User: My target is a thioesterase from Flavobacteriales, possibly just one domain of it, and I have a 64-residue minibinder.

Target sequence: MINTPNPKDIVEAMLKNDHFSKWLKVDLIEISIGKCKLGLTVTQLMLNGFNIAHGGISYSLADSCLAFAANSYGFKCVSIETSIEHKIKVTQNEYLIAEAKEIKRDEKIARYDVHVTNKENQLVAYFKGTVHISTKKWELQ

Starting binder: GVREVQMLFLPIMQEAAKTGDTEAFYRKMHEMRDEYLKNSKPTKQQLRFLKSFMRNFMGPEADQ

Folding the sequences together gives this model.
């Protein structure tokens, strides 16, 4: 018998104390086993002195997207390595979508690519991450 | 991990968004980094996450 919470319930639990994501008003667009899409609107609070969004906005969106996808299997995961390539500057009022795709997964490690795109489907940033998969399960019931 | 670093710096980022004071933002980010390095004895992995976070929010100023 398996008592694994569904992916959406796991993400809700992760978001409960994720004040950073709440502050950015991250939208959950899609969540299923090993897959996640997140979105956010770029607001003035996210801009540097040149009116360009901090790279950290794309980084944070992509990292959360990876975390939700990785944990959606029901085991607690932690990031062990990440990287990001910023492709296009992002300005106020743009809507960014991050989509995580699982590249590889075994018992201990998973690797994800996360593409961050704008409304014109242009690649804004390309994120890669590796997570450690622990033996601890999400227990929400 | 990344969540720990995000939560550590969140109050500083919220204040900067309210005030628009870039100089205070950079100063407080550096102070928090120094405090974290001194008191938490982070692993090499945590240091990489910290460095990446600061670079993505401060650009070259992160290295000051």
């Amino acid at each position: 018998m398996i008592n694994t919470p569904n992916p959406k319930d796991i993400v809700e639990a992760m978001l409960k104390n994720d004040h950073f994501s709440k502050w950015l008003k991250v939208d959950l667009i899609e969540i299923s086993i090993g897959k996640c899409k997140l979105g956010l609107t770029v607001t003035q609070l996210m801009l540097n002195g040149f009116n360009i969004a901090h790279g950290g906005i794309s980084y944070s969106l992509a990292d959360s997207c990876l975390a939700f996808a990785a944990n959606s299997y029901g085991f607690k995961c932690v990031s062990i390595e990440t990287s990001i390539e910023h492709k296009i500057k992002v300005t106020q009022n743009e809507y960014l979508i991050a989509e995580a795709k699982e590249i590889k997964r075994d018992e201990k490690i998973a690797r994800y690519d996360v593409h961050v795109t704008n409304k014109e489907n242009q690649l804004v940033a390309y994120f890669k991450g590796t997570v450690h998969i622990s033996t601890k399960k999400w227990e929400l019931q | 991990g990344v969540r720990e670093v995000q939560m550590l710096f969140l109050p500083i980022m919220q204040e900067a968004a309210k005030t628009g004071d870039t100089e205070a933002f950079y100063r407080k980010m550096h102070e928090m980094r120094d405090e974290y390095l001194k008191n938490s004895k982070p692993t090499k992995q945590q240091l990489r996450f910290l460095k990446s976070f600061m670079r993505n929010f401060m650009g070259p100023e992160a290295d000051q």

What is the site like?

Expert: It combines target helices carrying H19, F20, W23, G56, I57 and Y59, strands carrying I80 and H86, and loops carrying D18 and F50. The binder meets it mainly through helices 1 and 3. All structures and binding outcomes here are computed, not measured. Each variant is built on and compared with the incumbent, the best design so far.

User: Could R3H with M32K boost the binder's affinity for the target?

Expert: Yes, it is predicted to boost binding, and this variant becomes the incumbent. In the binder's opening loop, R3 forms a salt bridge with target D18, whereas H3 hydrogen bonds to target D63. Position 32, in helix 2, has no steady target contact before or after. The shorter histidine may suit this acidic spot, but neither mutation is tested alone.

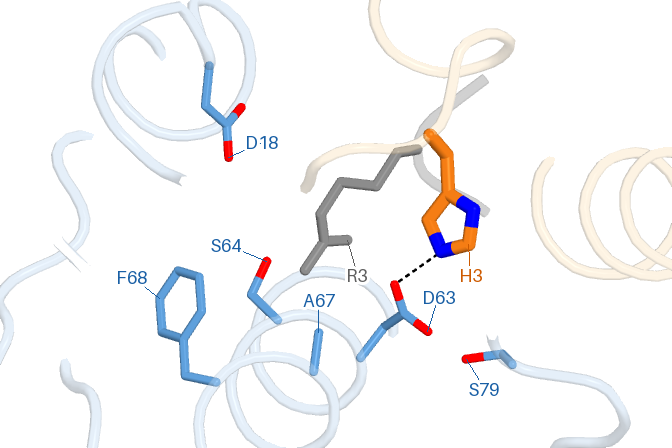
R3H near target D18 and D63, with the old side chain gray, the new one orange and target residues blue. Only one of the repeated predictions is pictured each time, with dashes for its possible hydrogen bonds; the discussion ignores those that don't recur across predictions.

User: F49R with N56W: keep or toss, binding-wise?

Expert: Toss; predicted binding worsens sharply. Both helix 3 residues rest against target Y59 in the incumbent, and N56 also hydrogen bonds to target H86 and, backbone to backbone, to target G56. The variant has no reliable placement, so its contacts are unknown. Tryptophan may crowd a snug polar site, while arginine puts charge into an aromatic contact.

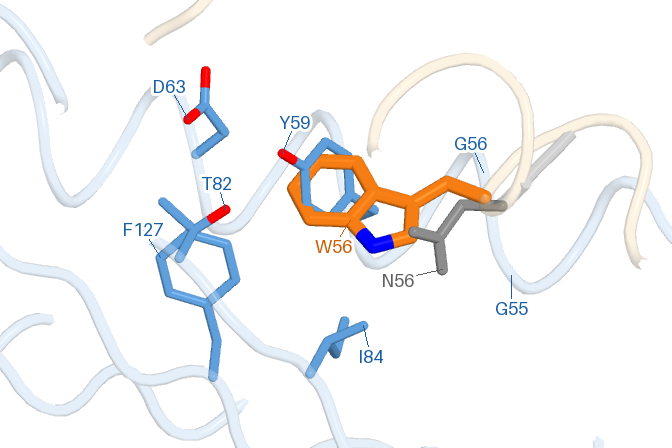
N56W, overlaid on the earlier pose, near target G55, G56 and Y59.

User: Assess whether Q6F, G20K, R48V and S52F together damage binding.

Expert: They do; modelled binding suffers badly. Binder Q6 lies against target F20, S52 against target Y59, and R48 hydrogen bonds to the backbone of target I80. Binder G20 is a loop residue without steady contact. Valine cannot supply a side-chain hydrogen bond, and the phenylalanines may be too bulky, but with no dependable pose the cause stays open.

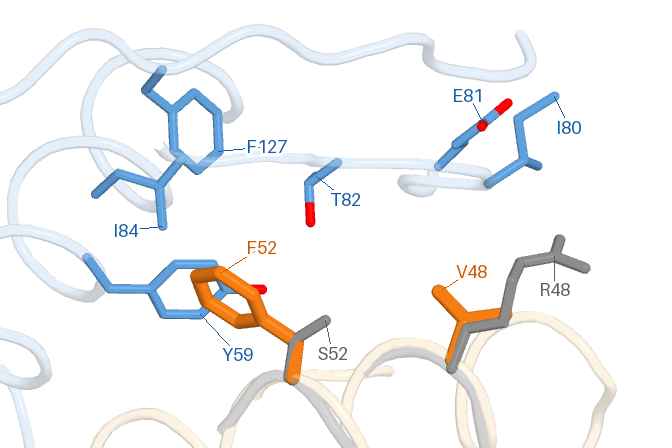
S52F and R48V, overlaid on the earlier pose, near target Y59, I80 and E81.

User: Predict the outcome of H3T with A17G on complex formation.

Expert: Complex formation is predicted to be strongly disfavoured. The mutations replace the histidine bonded to target D63 and the helix 1 alanine touching target L45, and the resulting pose is uncertain. Threonine may fall short of D63, while glycine removes the contacting methyl group and tends to loosen helices.

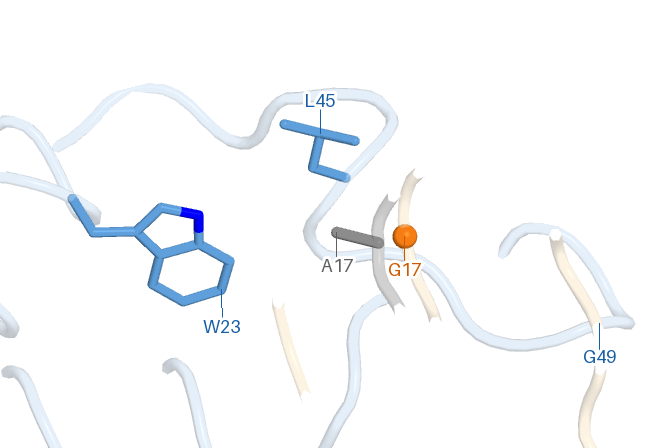
A17G near target W23, L45 and G49.

User: My colleague thinks the L10I, N56D variant binds more poorly than the incumbent. Is that true?

Expert: Yes, the prediction is much poorer binding, with no settled pose. Binder L10, in helix 1, nestles among target H19, F20 and W23. Isoleucine is equally hydrophobic but branches nearer the backbone, which may spoil that fit. Aspartate keeps the size of binder N56 but adds charge and loses the amide donor, possibly upsetting the bond to target H86.

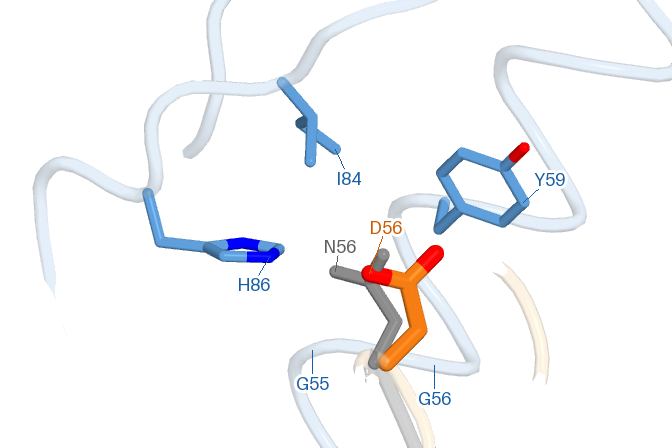
N56D, overlaid on the earlier pose, near target G56, Y59 and H86.

User: Could V2W, Q6H, A17Q and F57L strengthen binding?

Expert: No, they are predicted to reduce it greatly, leaving the binder's position unresolved. Binder F57, in helix 3, sits against target F20, G56 and I57, and leucine may fill that space less well. The other mutations enlarge binder residues: V2 grazes target M14 and D18, Q6 meets target F20, and A17 meets target L45. Crowding could also contribute.

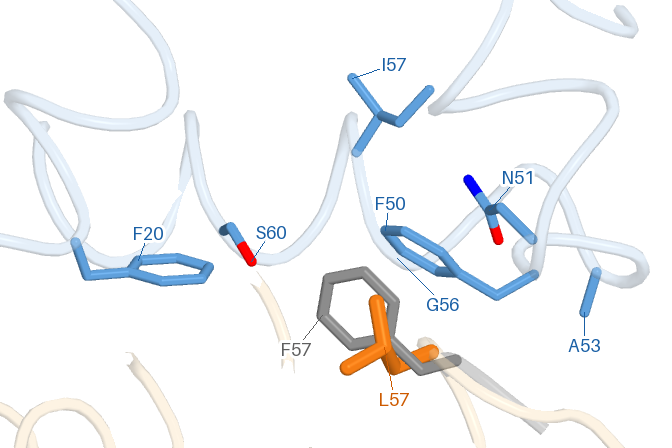
F57L near target F20, G56 and I57.

User: V2I, K18Y, F49W and M58P: keep or toss?

Expert: Toss; expected binding is far worse, and no trustworthy pose emerges. Binder V2 is peripheral, and K18 and M58 make no steady contact. Still, proline at 58 could distort helix 3 right beside F57. Tryptophan may also be too large where binder F49 meets target Y59.

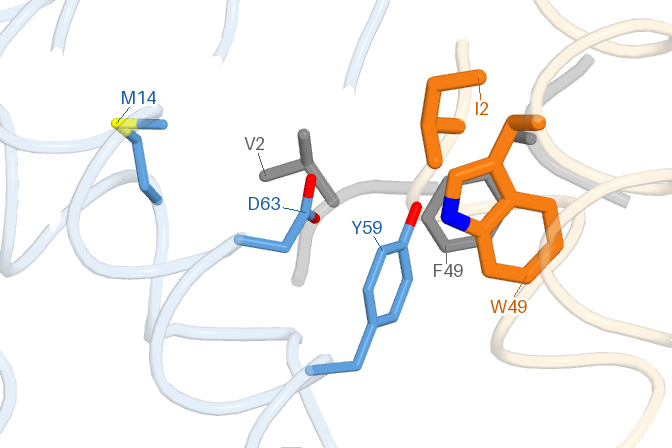
F49W and V2I, overlaid on the earlier pose, near target M14, Y59 and D63.

User: Assess whether R48K with F57N damages binding.

Expert: It does; predicted binding suffers heavily, and the new contacts cannot be assigned. Lysine keeps the charge of binder R48 but may not reproduce its bond to the target I80 backbone. Asparagine at 57 offers a small polar group to target F20 and I57, whose hydrophobic surfaces probably suit a large ring better.

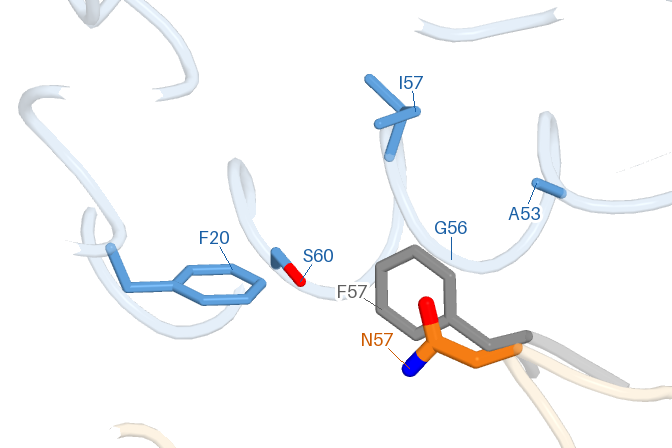
F57N, overlaid on the earlier pose, near target F20, G56 and I57.

User: What do you predict for complex formation with Q6Y and T22Q?

Expert: It is predicted to be strongly disfavoured, with no clear binding pose. Binder Q6 contacts target F20, while T22, in helix 2, only brushes target G49. Every ring tried at position 6 has come in a much poorer variant, hinting at limited room, though other mutations always accompany it.

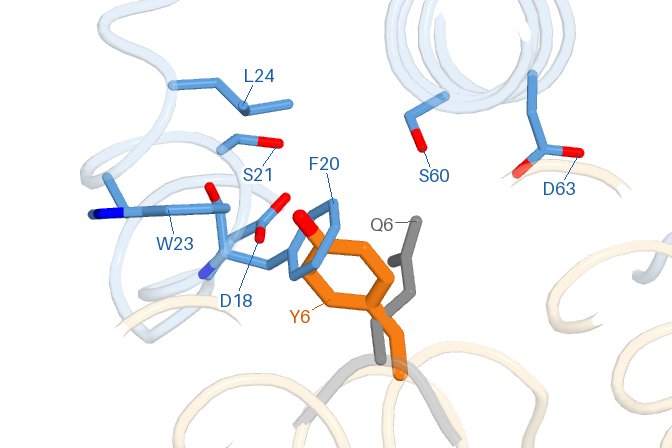
Q6Y, overlaid on the earlier pose, near target D18, F20, S60 and D63.

User: Is my colleague right that L10N with F49M binds more poorly than the incumbent?

Expert: Yes, far more poorly in the prediction, which cannot place the binder reliably. Asparagine shortens binder L10 and makes it polar, probably a poor match for the rings of target H19, F20 and W23. Methionine keeps position 49 hydrophobic but gives up the flat ring facing target Y59.

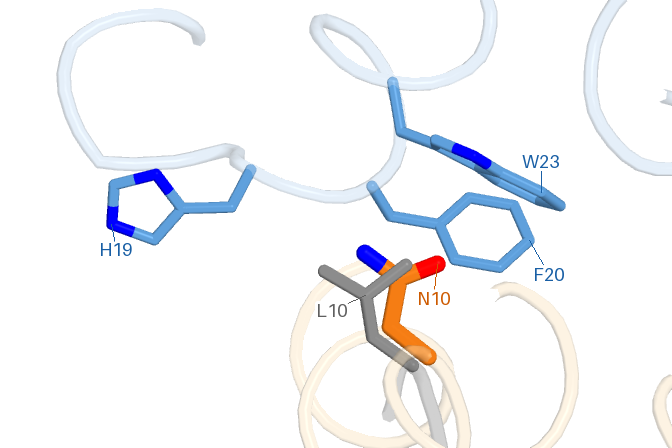
L10N, overlaid on the earlier pose, near target H19, F20 and W23.

User: Could G1W, V2F, K18F and R48Y boost affinity?

Expert: No, computed binding drops steeply and the pose is undetermined. The backbone of binder G1 hydrogen bonds to target D18, S21 and S64, a close approach that large rings at positions 1 and 2 might obstruct. Tyrosine also replaces the arginine bonded to target I80. Binder K18 has no steady contact to lose.

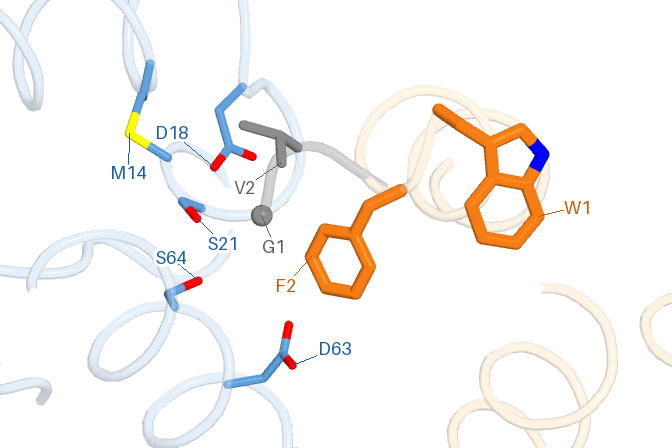
V2F and G1W, overlaid on the earlier pose, near target M14, D18, S21 and S64.

User: R55K with F57W: keep or toss, binding-wise?

Expert: Keep; predicted binding improves, making this the new incumbent. Binder W57 retains the phenylalanine's contacts with target F20, G56 and I57, reaches target L24 and F50, and hydrogen bonds to target S60 and the target G56 backbone. Binder M13 also gains contact with target F20, and binder F53 with target Y59.

Position 55 has no steady contact either way. The mutations are not separated, but a plausible explanation is that tryptophan both fills the hydrophobic space and offers a ring NH to its polar lining.

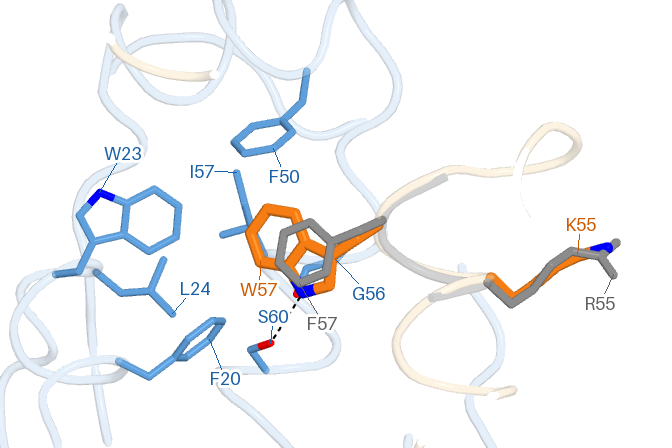
F57W and R55K, with target F20, L24, F50, G56, I57 and S60.

User: Assess whether H3R, F53H, W57Y and E61Y damage binding.

Expert: They do; modelled binding suffers greatly, with no dependable pose. Tyrosine at 57 has a smaller ring system and a differently placed donor, so it may not match tryptophan's packing and bonds. Histidine makes binder position 53 more polar against target F20 and Y59. Binder H3 now only skims target D63, and E61 has no steady contact.

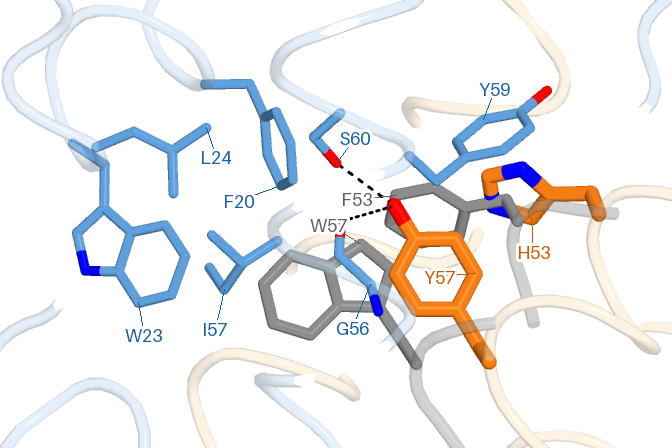
W57Y and F53H near target F20, G56, Y59 and S60.

User: Predict how M13Q with A16I affects complex formation.

Expert: It is predicted to be heavily disfavoured, and the arrangement is uncertain. In helix 1, binder M13 lies against target F20, W23 and F50, and A16 also touches F50. Glutamine brings a polar amide into this aromatic cluster, while isoleucine may not fit where alanine does.

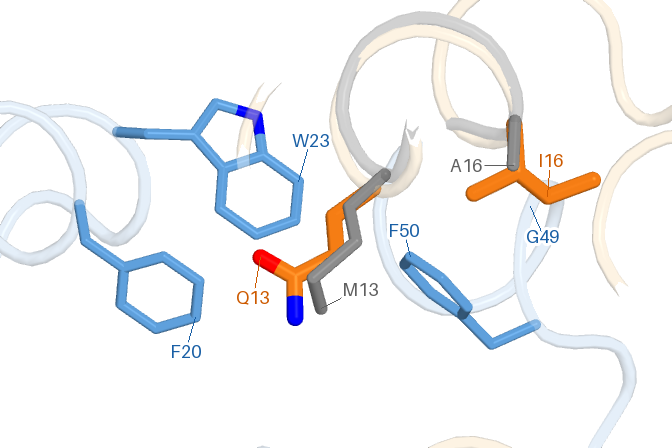
M13Q and A16I, overlaid on the earlier pose, near target F20, W23 and F50.

User: My colleague expects M13L, F25Y, F53Y and N56R to weaken binding. Do you agree?

Expert: Yes, predicted binding is much weaker, without a credible pose. Leucine may lack methionine's reach at binder position 13. The tyrosines add hydroxyls where binder F25 meets target F50 and binder F53 meets target F20 and Y59. Arginine is far longer than binder N56 and may not fit beside target Y59 and H86. Any of these could be responsible.

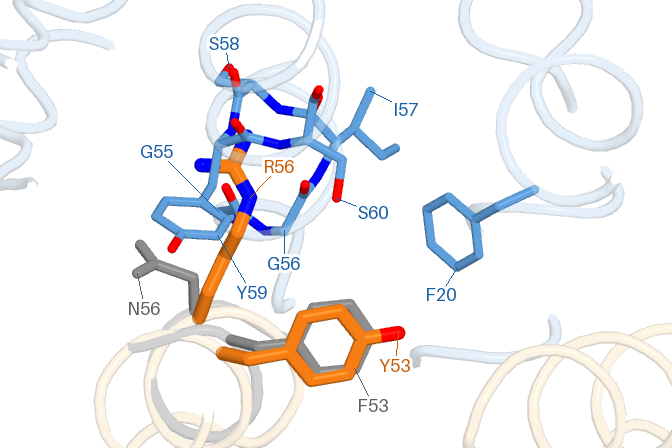
N56R and F53Y, overlaid on the earlier pose, near target F20, G56 and Y59.

User: Could Q6E, M7Y, K18E and Q45N boost affinity?

Expert: Yes, they are predicted to boost binding, and the variant becomes the incumbent. Binder E6 keeps glutamine's shape and its contact with target F20, though its charge sits near the like charges of target D18 and D63. Binder Y7 touches target H19, where methionine touched both H19 and F20.

Binder E18 now grazes target L45 and N48, and binder N45, like the glutamine it replaces, only brushes target V78, S79 and I80. Binder R48 gains packing against target I80 and E81. That may help, but these mixed changes do not clearly explain the improvement.

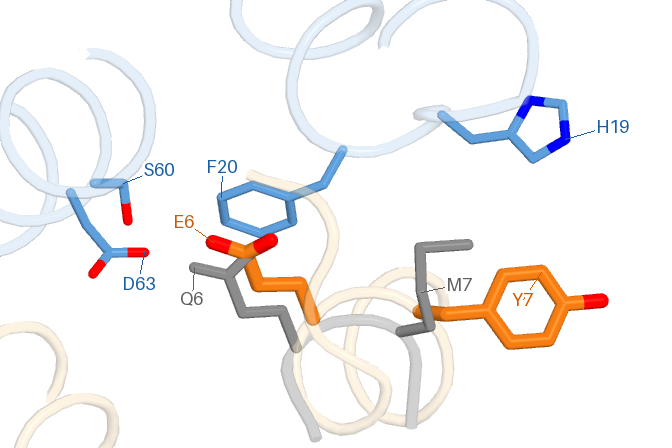
Q6E and M7Y near target H19, F20 and D63.

User: Which design is best overall?

Expert: This last incumbent, carrying R3H, Q6E, M7Y, K18E, M32K, Q45N, R55K and F57W. It is predicted to bind far better than the start, and its modelled interface is well defined.

Final binder: GVHEVEYLFLPIMQEAAETGDTEAFYRKMHEKRDEYLKNSKPTKNQLRFLKSFMKNWMGPEADQ

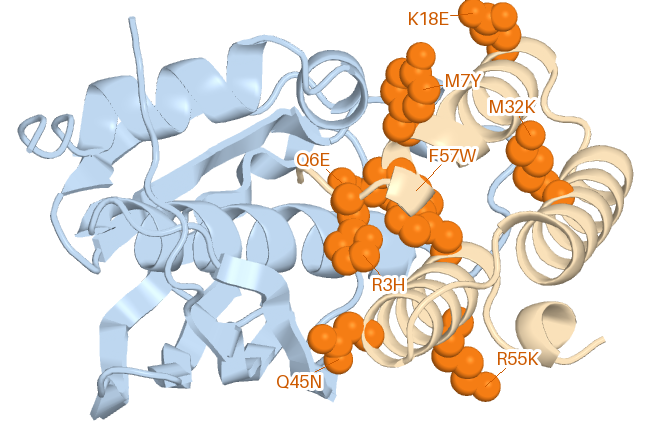
The whole final complex, with the target pale blue, the binder pale orange and side chains that differ from the start as orange spheres.

User: What does this target want from a binder?

Expert: The predictions favour well-fitted hydrophobic side chains against its aromatic residues. On the binder, that means L10 and M13 against target F20 and W23, F25 against target F50, and F49 and F53 against target Y59. At 57 they favour tryptophan, which combines packing with hydrogen bonds to target G56 and S60.

They also favour keeping binder N56 for target G56 and H86, binder R48 for the target I80 backbone, and small residues at binder positions 1, 16, 17 and 52.

Since mutations always come in groups, the cautions are inferences. The predictions argue against rings at binder position 6, bulk or charge at 56, polar replacements at 10, 13 and 53, smaller side chains at 57, and proline in helix 3.